Engineer: A phenylalanine in a loop is the only aromatic residue at this site on Ala-tRNA(Pro) deacylase, the target for an 88-residue minibinder.

Target: MDQQKKVFEMLNALDIEYQIMYHQAVFTVEEMDDLRITQYGDICKNLFLRDAKGERHFLVVLDKDKKADLKNIQEQLGCTRLSFASEERLHRYLQIHKGEVTPLAIINDFEAIVEVVLDNDLVGKNKLGFHPNDNTATVWISFEALKKVINQNGNRVHFVTI

Starting binder: QSIIELLERYADNPTAPEAIIWLINVARNRNRKFYEETGDEEVERLIKEAEFLTEKLKEAFEKGDRDSAQFYLKEIIKVLKEIEKLKQ

In silico complex, binder last:
């Protein structure tokens, strides 16, 4: 319930410029396209992954039109085999549910233990769309603003070519 | 922009509880990392003092007690400044 409020207060505290679009709940990129949300900027896929032992967790961000090659990402990270983390882990570490995965959830990572993995193709983008930890809205921010949020929260960042 | 500078924007008018609590946590994580690297016991003591004050700040926000929230936020800022002096 207060997930959106927390995101907006954080963006305001950091003097980040953003635009908000409210809409019905969406669970897929296809649903966002059907509501014409995707015409207003670049939409990302956001994947919550874990390593083989489930000790490391990764939030991977890439353009919606790209395919995530988990083996390629694993090789660039130098980690053990990657797989999708369970919804239980998603809730435990980021306090969000399936259909709500967003890099803005990093502000819920109290100990800054989730590692963020950014696709190099996002660099320089001015209008990226992310859910404010609630899939009934989309927040539009620049890639530089996204980096500022992650850096301020203190999470480790990796850049990969996907 | 230091975390203390960002928090000071709210010191006289603590109207953004979620942002304030988030900024305090960011400072806590950075100060805990410093303690882990140095073993400075005074830094650890001050971190725990700030944690106690933060619980009181959260209670004040929950009650809508703006005067108490202002008081505790200002005390937290003082503690964070003391930690910064120890890092010099």
């Amino acid at each position: 319930m207060d997930q959106q409020k927390k995101v907006f207060e954080m963006l305001n505290a950091l003097d980040i410029e953003y635009q908000i679009m409210y809409h019905q709940a969406v669970f897929t990129v296809e649903e966002m396209d059907d509501l014409r949300i995707t015409q207003y900027g670049d939409i990302c896929k956001n994947l919550f992954l874990r390593d083989a032992k489930g000790e490391r967790h990764f939030l991977v961000v890439l353009d919606k039109d790209k395919k995530a090659d988990l083996k390629n990402i694993q090789e660039q990270l130098g980690c053990t085999r990657l797989s999708f983390a369970s919804e239980e882990r998603l809730h435990r570490y980021l306090q969000i549910h399936k259909g709500e995965v967003t890099p803005l959830a990093i502000i819920n990572d109290f100990e800054a233990i989730v590692e963020v993995v950014l696709d190099n193709d996002l660099v320089g983008k001015n209008k990226l769309g992310f859910h404010p930890n609630d899939n009934t809205a989309t927040v539009w921010i620049s890639f530089e603003a996204l980096k500022k949020v992650i850096n301020q929260n203190g999470n480790r960042v990796h850049f990969v070519t996907i | 922009q230091s975390i203390i500078e960002l928090l000071e924007r709210y010191a006289d008018n603590p109207t953004a509880p979620e942002a304030i609590i988030w900024l305090i946590n960011v400072a806590r994580n950075r100060n805990r990392k410093f303690y882990e690297e140095t073993g400075d016991e005074e830094v650890e003591r001050l971190i725990k003092e700030a944690e106690f004050l933060t619980e009181k700040l959260k209670e004040a926000f929950e009650k809508g007690d703006r005067d108490s929230a202002q008081f505790y936020l200002k005390e937290i800022i003082k503690v964070l400044k003391e930690i910064e002096k120890l890092k010099q």

Analyst: The structures and binding effects are all computed estimates, with no experimental test behind them.

Engineer: What does p.Leu6His + p.Arg9Lys do? In binder helix 1, Leu6 grazes target Ala13, Leu14 and Gln152, while Arg9 forms a salt bridge with target Asp15.

Analyst: The pair is predicted to be deleterious, so the start remains the incumbent. Lys9 keeps the salt bridge, both new residues hydrogen-bond to the target's Ala13 backbone, and His6 meets target Leu14. Those contacts don't explain the loss.

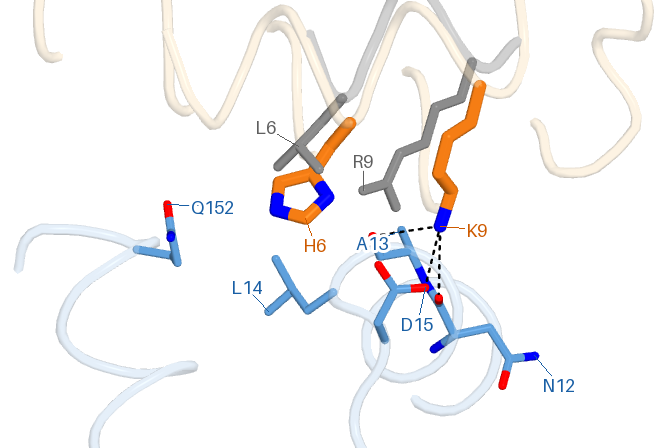
The p.Leu6His + p.Arg9Lys swaps near target Ala13, Leu14 and Asp15, with old side chains gray, new ones orange and target residues blue. The close-ups each come from a single predicted structure, whose polar contacts are dashed; the text goes by what most predictions agree on, which may be fewer bonds.

Engineer: And p.Val26Ile + p.Asn29Arg, in helix 2? Val26 rests against target Gln152, and Asn29 hydrogen-bonds to the target's Phe110 backbone.

Analyst: Computed binding goes up, and this becomes the incumbent. Ile26 stays against Gln152. Arg29 keeps the Phe110 bond, adds one to the target's Asn153 backbone and lies along target Glu111, though binder Arg28 leaves Phe110. Arginine's reach and multiple hydrogen-bond donors plausibly suit these backbone oxygens, but either swap could be responsible.

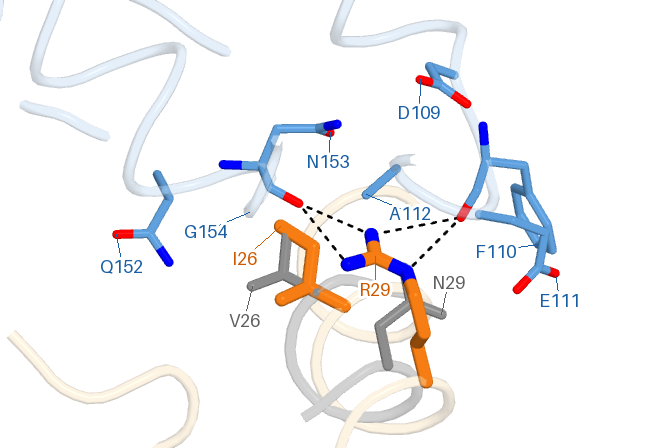
The p.Val26Ile + p.Asn29Arg swaps with target Phe110, Glu111, Gln152 and Asn153.

Engineer: What about p.Ile3Tyr? Ile3, in helix 1, only brushes target Gln152.

Analyst: It is predicted to bind more weakly and is dropped. Tyr3 finds no lasting target contact. So little is lost at the interface that the cause may lie in how the ring fits the binder itself.

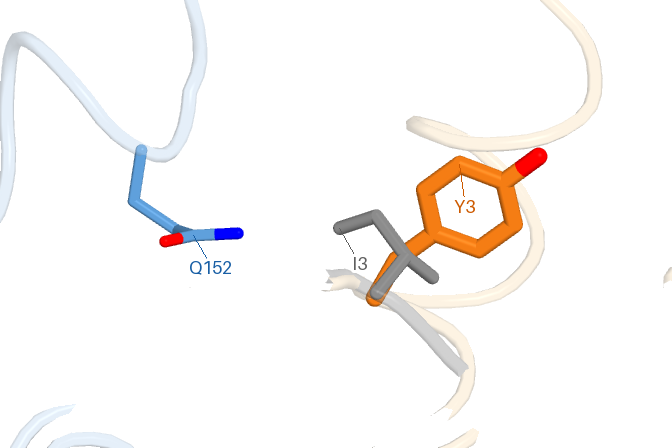
The p.Ile3Tyr swap with target Gln152.

Engineer: How does p.Gln1Leu + p.Ala19Pro fare? Terminal Gln1 skims target Gln152. Ala19, in helix 2, sits against target Glu9 and hydrogen-bonds to it through the binder's backbone.

Analyst: This variant is predicted to bind worse, so the incumbent stays. Leu1 makes no stable contact. Pro19 still touches Glu9, but proline has no backbone NH to donate, and the bond disappears. Binder Tyr10, Ala16 and Glu18 also lose contacts. The missing bond is a likely contributor, though proline isn't tested alone.

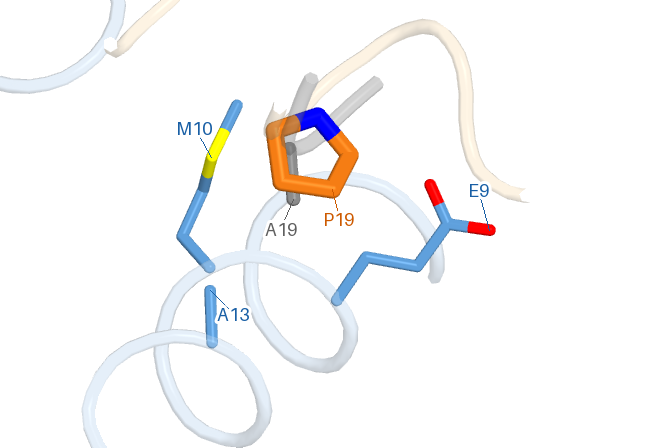
The p.Ala19Pro swap with target Glu9, Met10 and Ala13.

Engineer: Then p.Ala19Ser + p.Arg28Gln? Ala19 is against target Glu9, and Arg28, in helix 2, now forms a salt bridge with target Glu111.

Analyst: Computed binding goes down sharply, and neither swap is kept. Ser19 retains the bond to Glu9 and adds one to its backbone, but binder Ala16 loses touch with Glu9, and uncharged Gln28 no longer engages the target. Losing the salt bridge or burying a hydroxyl could each be costly.

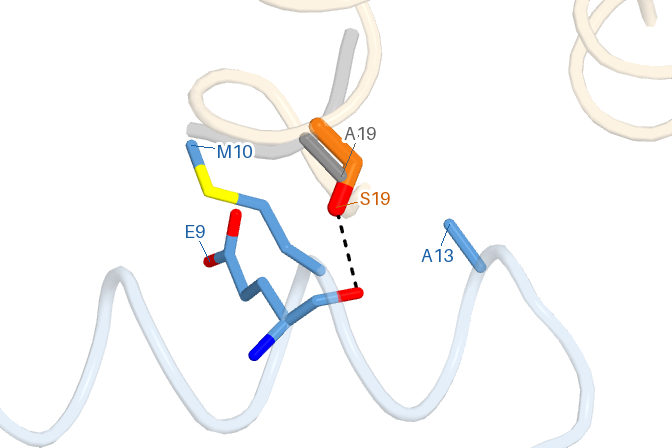
The p.Ala19Ser swap with target Glu9, Met10 and Ala13.

Engineer: What happens with p.Trp22Phe + p.Ile26Met? In helix 2, Trp22 nestles among target Met10, Leu14, Ile107, Gln152 and Asn153, hydrogen-bonding to Asn153. Ile26 leans on Gln152.

Analyst: The pair is predicted to be strongly deleterious and is discarded. No reliable binding arrangement emerges. Phenylalanine is smaller and lacks the indole NH, so it probably fills this largely hydrophobic pocket less well and cannot supply the bond. Flexible methionine may contribute too.

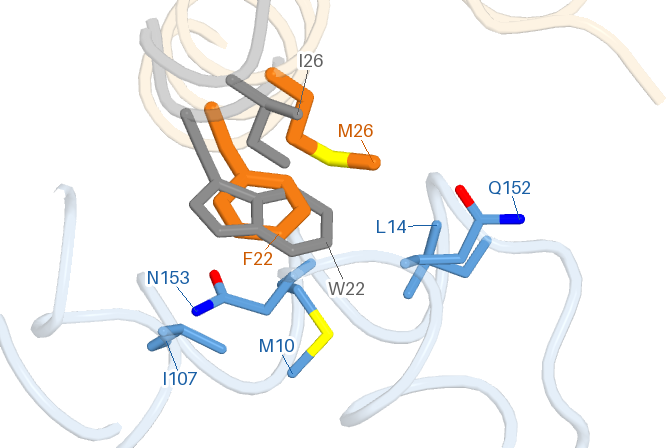
The p.Trp22Phe + p.Ile26Met swaps with target Met10, Leu14, Ile107, Gln152 and Asn153.

Engineer: And p.Glu44Leu + p.Ile77Leu? These lie in helices 3 and 4, with no persistent target contact.

Analyst: The variant is predicted to bind more tightly and takes over as incumbent. Neither leucine engages the target, so contacts offer no explanation. Leucine favors helices and might steady the binder's fold, but that is conjecture.

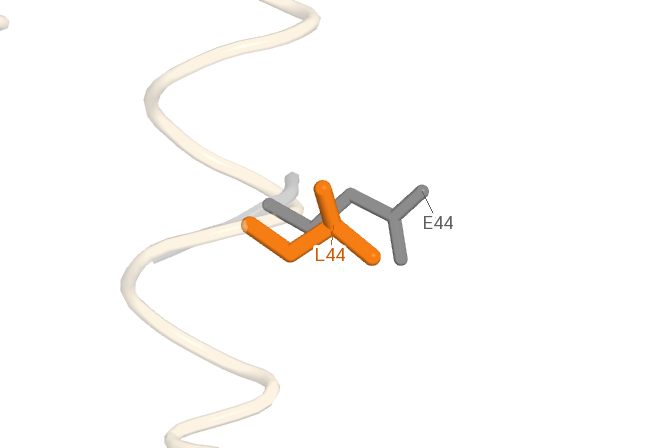
The p.Glu44Leu swap, with no target residue close enough to draw.

Engineer: What of p.Leu6Ser + p.Trp22Gln? Leu6 lightly touches target Ala13, Leu14 and Gln152, and Trp22 occupies the pocket beside them.

Analyst: It is predicted to bind far worse, leaving the incumbent in place. The binder's position becomes uncertain. Glutamine can donate a hydrogen bond but lacks a broad nonpolar face, which suggests the pocket needs bulk as well. Serine also removes hydrophobic surface, so the loss may be shared.

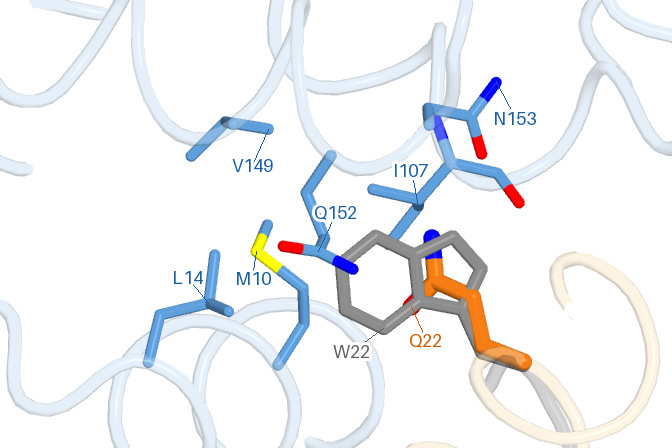
The p.Trp22Gln swap laid onto the earlier design's pose, with target Met10, Leu14, Ile107, Gln152 and Asn153.

Engineer: How about p.Glu18Tyr? Glu18, early in helix 2, contacts target Lys6 and Glu9, with a backbone hydrogen bond to Glu9.

Analyst: This swap is predicted to be beneficial and joins the incumbent. Tyr18 preserves those contacts and extends to target Met1 and Lys5. Its ring probably covers the nonpolar parts of the methionine and lysines, and removing a negative charge beside Glu9 may help too.

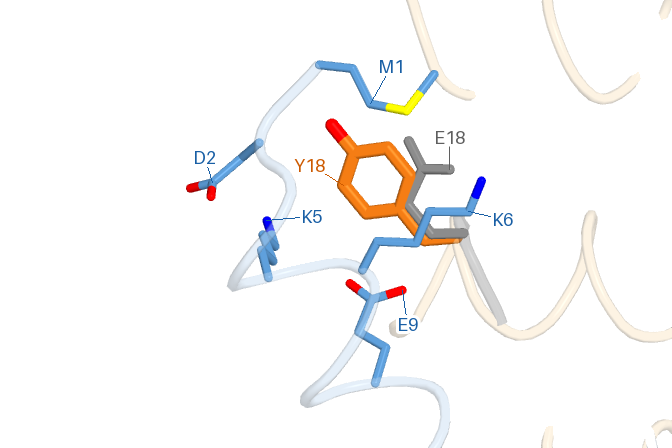
The p.Glu18Tyr swap with target Met1, Lys5, Lys6 and Glu9.

Engineer: And p.Asn25Gly? Asn25, in helix 2, lies against target Phe110 and hydrogen-bonds to its backbone.

Analyst: It is predicted to be neutral, and the incumbent keeps Asn25. Gly25 gives up both interactions, so they apparently add little, perhaps because binder Arg29 already holds that loop.

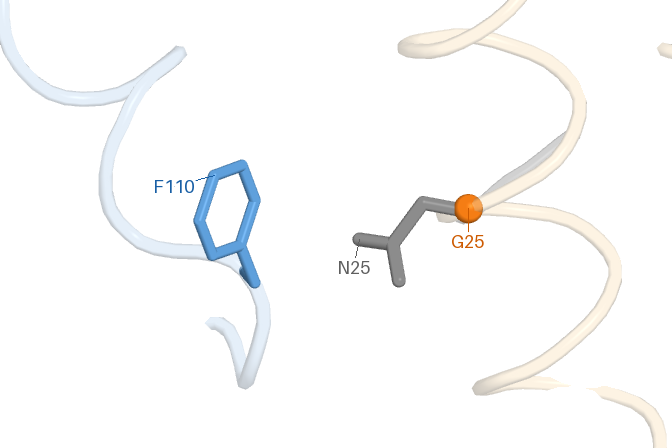
The p.Asn25Gly swap with target Phe110.

Engineer: What does p.Leu6Glu + p.Ile26Val do? Leu6 skirts target Ala13, Leu14 and Gln152, while Ile26 presses against Gln152.

Analyst: Computed binding goes down a long way, so both are dropped. Glu6 only grazes Ala13, and Val26 only grazes Gln152 and Asn153, although binder Arg28 regains Phe110. A charge near the hydrophobic patch and looser packing at 26 are both plausible costs. Every replacement of Leu6 so far accompanies a predicted loss, but always with another swap.

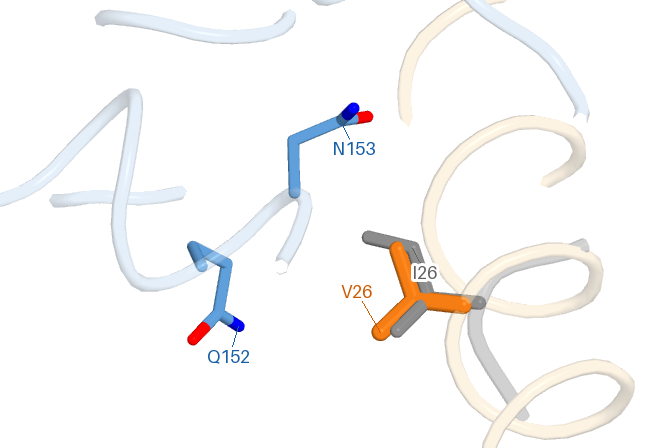
The p.Ile26Val swap with target Gln152 and Asn153.

Engineer: What about p.Ala19Lys? Ala19 sits against target Glu9, sharing that backbone hydrogen bond.

Analyst: Lysine is predicted to bind much more weakly and isn't kept. The complex has no dependable arrangement. Despite the nearby acid, there is probably no room for a long, charged side chain. Since the serine and proline variants also lose predicted binding, this position seems to prefer something small and nonpolar with a free backbone NH.

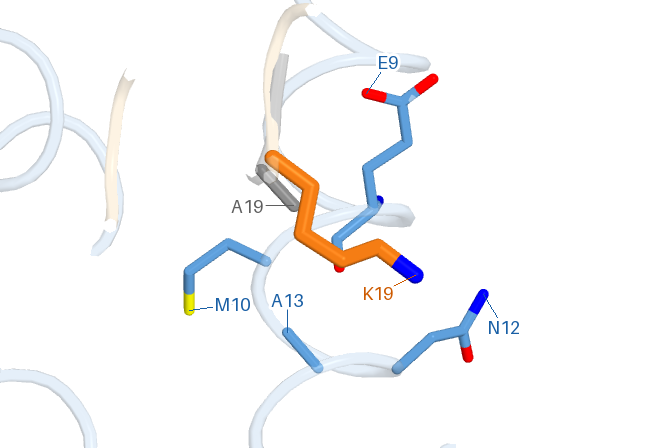
The p.Ala19Lys swap with target Glu9, Met10, Asn12 and Ala13.

Engineer: And p.Thr15Ser? Thr15, in the loop before helix 2, just brushes target Glu9.

Analyst: Computed binding is essentially unchanged, and so is the incumbent. Ser15 makes the same faint contact, suggesting that threonine's methyl group matters little.

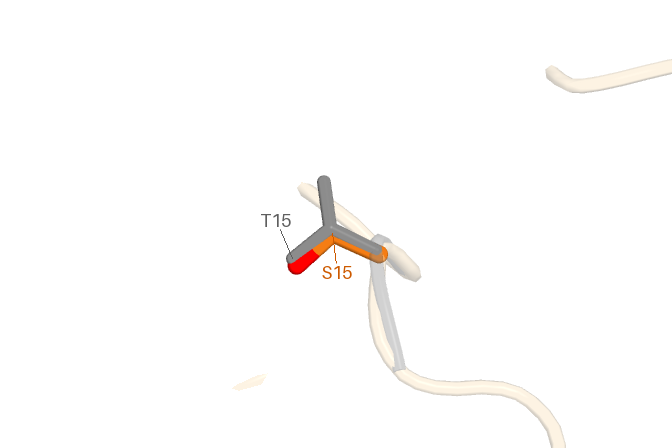
The p.Thr15Ser swap, with no target residue near enough to show.

Engineer: How does p.Ala16Asn + p.Arg29Asn fare? Ala16, in that loop, touches target Glu9. Arg29 bonds to the backbones of target Phe110 and Asn153 and lies across Glu111 and Ala112.

Analyst: The pair is predicted to be deleterious and is set aside. Asn16 still meets Glu9, but Asn29 keeps only the Phe110 bond. Binder Arg30 gains a bond to target Gln152, while binder Trp22 loses that residue and binder Tyr10 loses target Ala13. Asparagine seems too short to span the site as arginine does, though Asn16 could also matter.

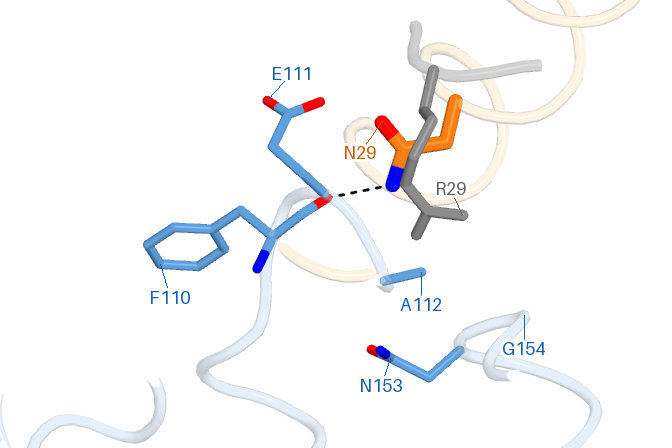
The p.Arg29Asn swap with target Phe110, Glu111, Ala112 and Asn153.

Engineer: And p.Gln1Lys + p.Arg30Tyr? Gln1 skims target Gln152, and Arg30, in helix 2, skims target Asn151 and Gln152.

Analyst: It is predicted to bind about as well, so the incumbent stands. Lys1 makes no lasting contact, and Tyr30 grazes target Gly154. Binder Arg32 replaces Arg28 in the salt bridge to target Glu111, and binder Asn25 loses its bond to target Phe110. These shifts may roughly cancel.

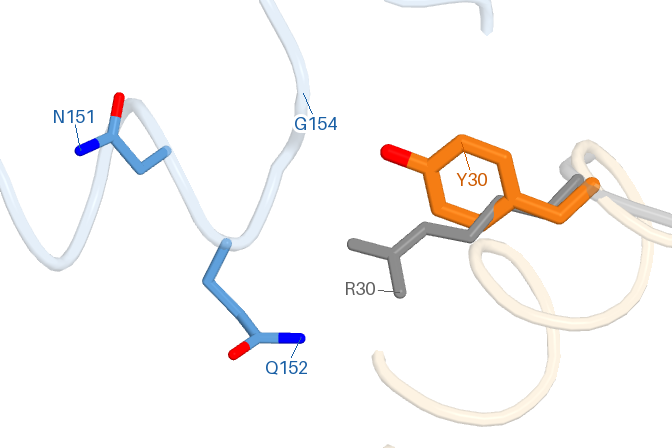
The p.Arg30Tyr swap with target Asn151, Gln152 and Gly154.

Engineer: Which design is best overall?

Analyst: The one carrying p.Glu18Tyr + p.Val26Ile + p.Asn29Arg + p.Glu44Leu + p.Ile77Leu. It is predicted to bind far better than the start, with a confidently modelled interface.

Final binder: QSIIELLERYADNPTAPYAIIWLINIARRRNRKFYEETGDEEVLRLIKEAEFLTEKLKEAFEKGDRDSAQFYLKEILKVLKEIEKLKQ

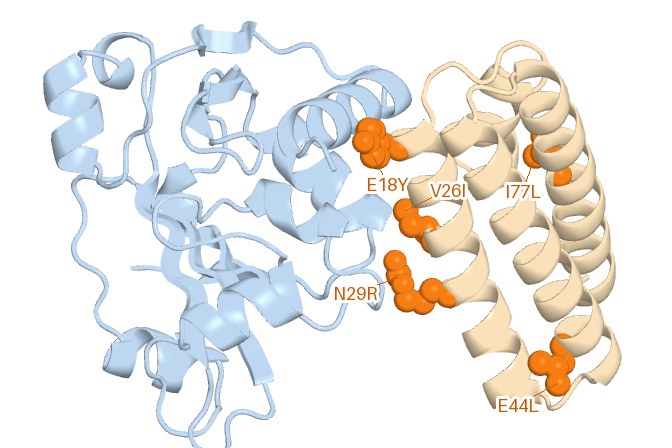
The whole final complex, with the target pale blue, the binder pale orange and side chains that differ from the start as orange spheres.

Engineer: So what does this target want from a binder?

Analyst: The predictions favor an interface carried by helix 2. Binder position 22 suits tryptophan, filling the pocket at target Met10, Leu14 and Ile107 and bonding to Asn153. Position 18 suits tyrosine across the target's N-terminal residues, and 19 suits alanine, with its backbone NH available to target Glu9.

On evidence from paired swaps, they also favor isoleucine at 26 against target Gln152, arginine at 29 bridging the target's Phe110 and Asn153 backbones, arginines at 9 and 28 facing target Asp15 and Glu111, and leucines at 6, 44 and 77. Positions 15, 25 and 30 tolerate the swaps tried. The predictions argue against shrinking Trp22, putting lysine, proline or serine at 19, placing tyrosine at 3, or making position 6 polar.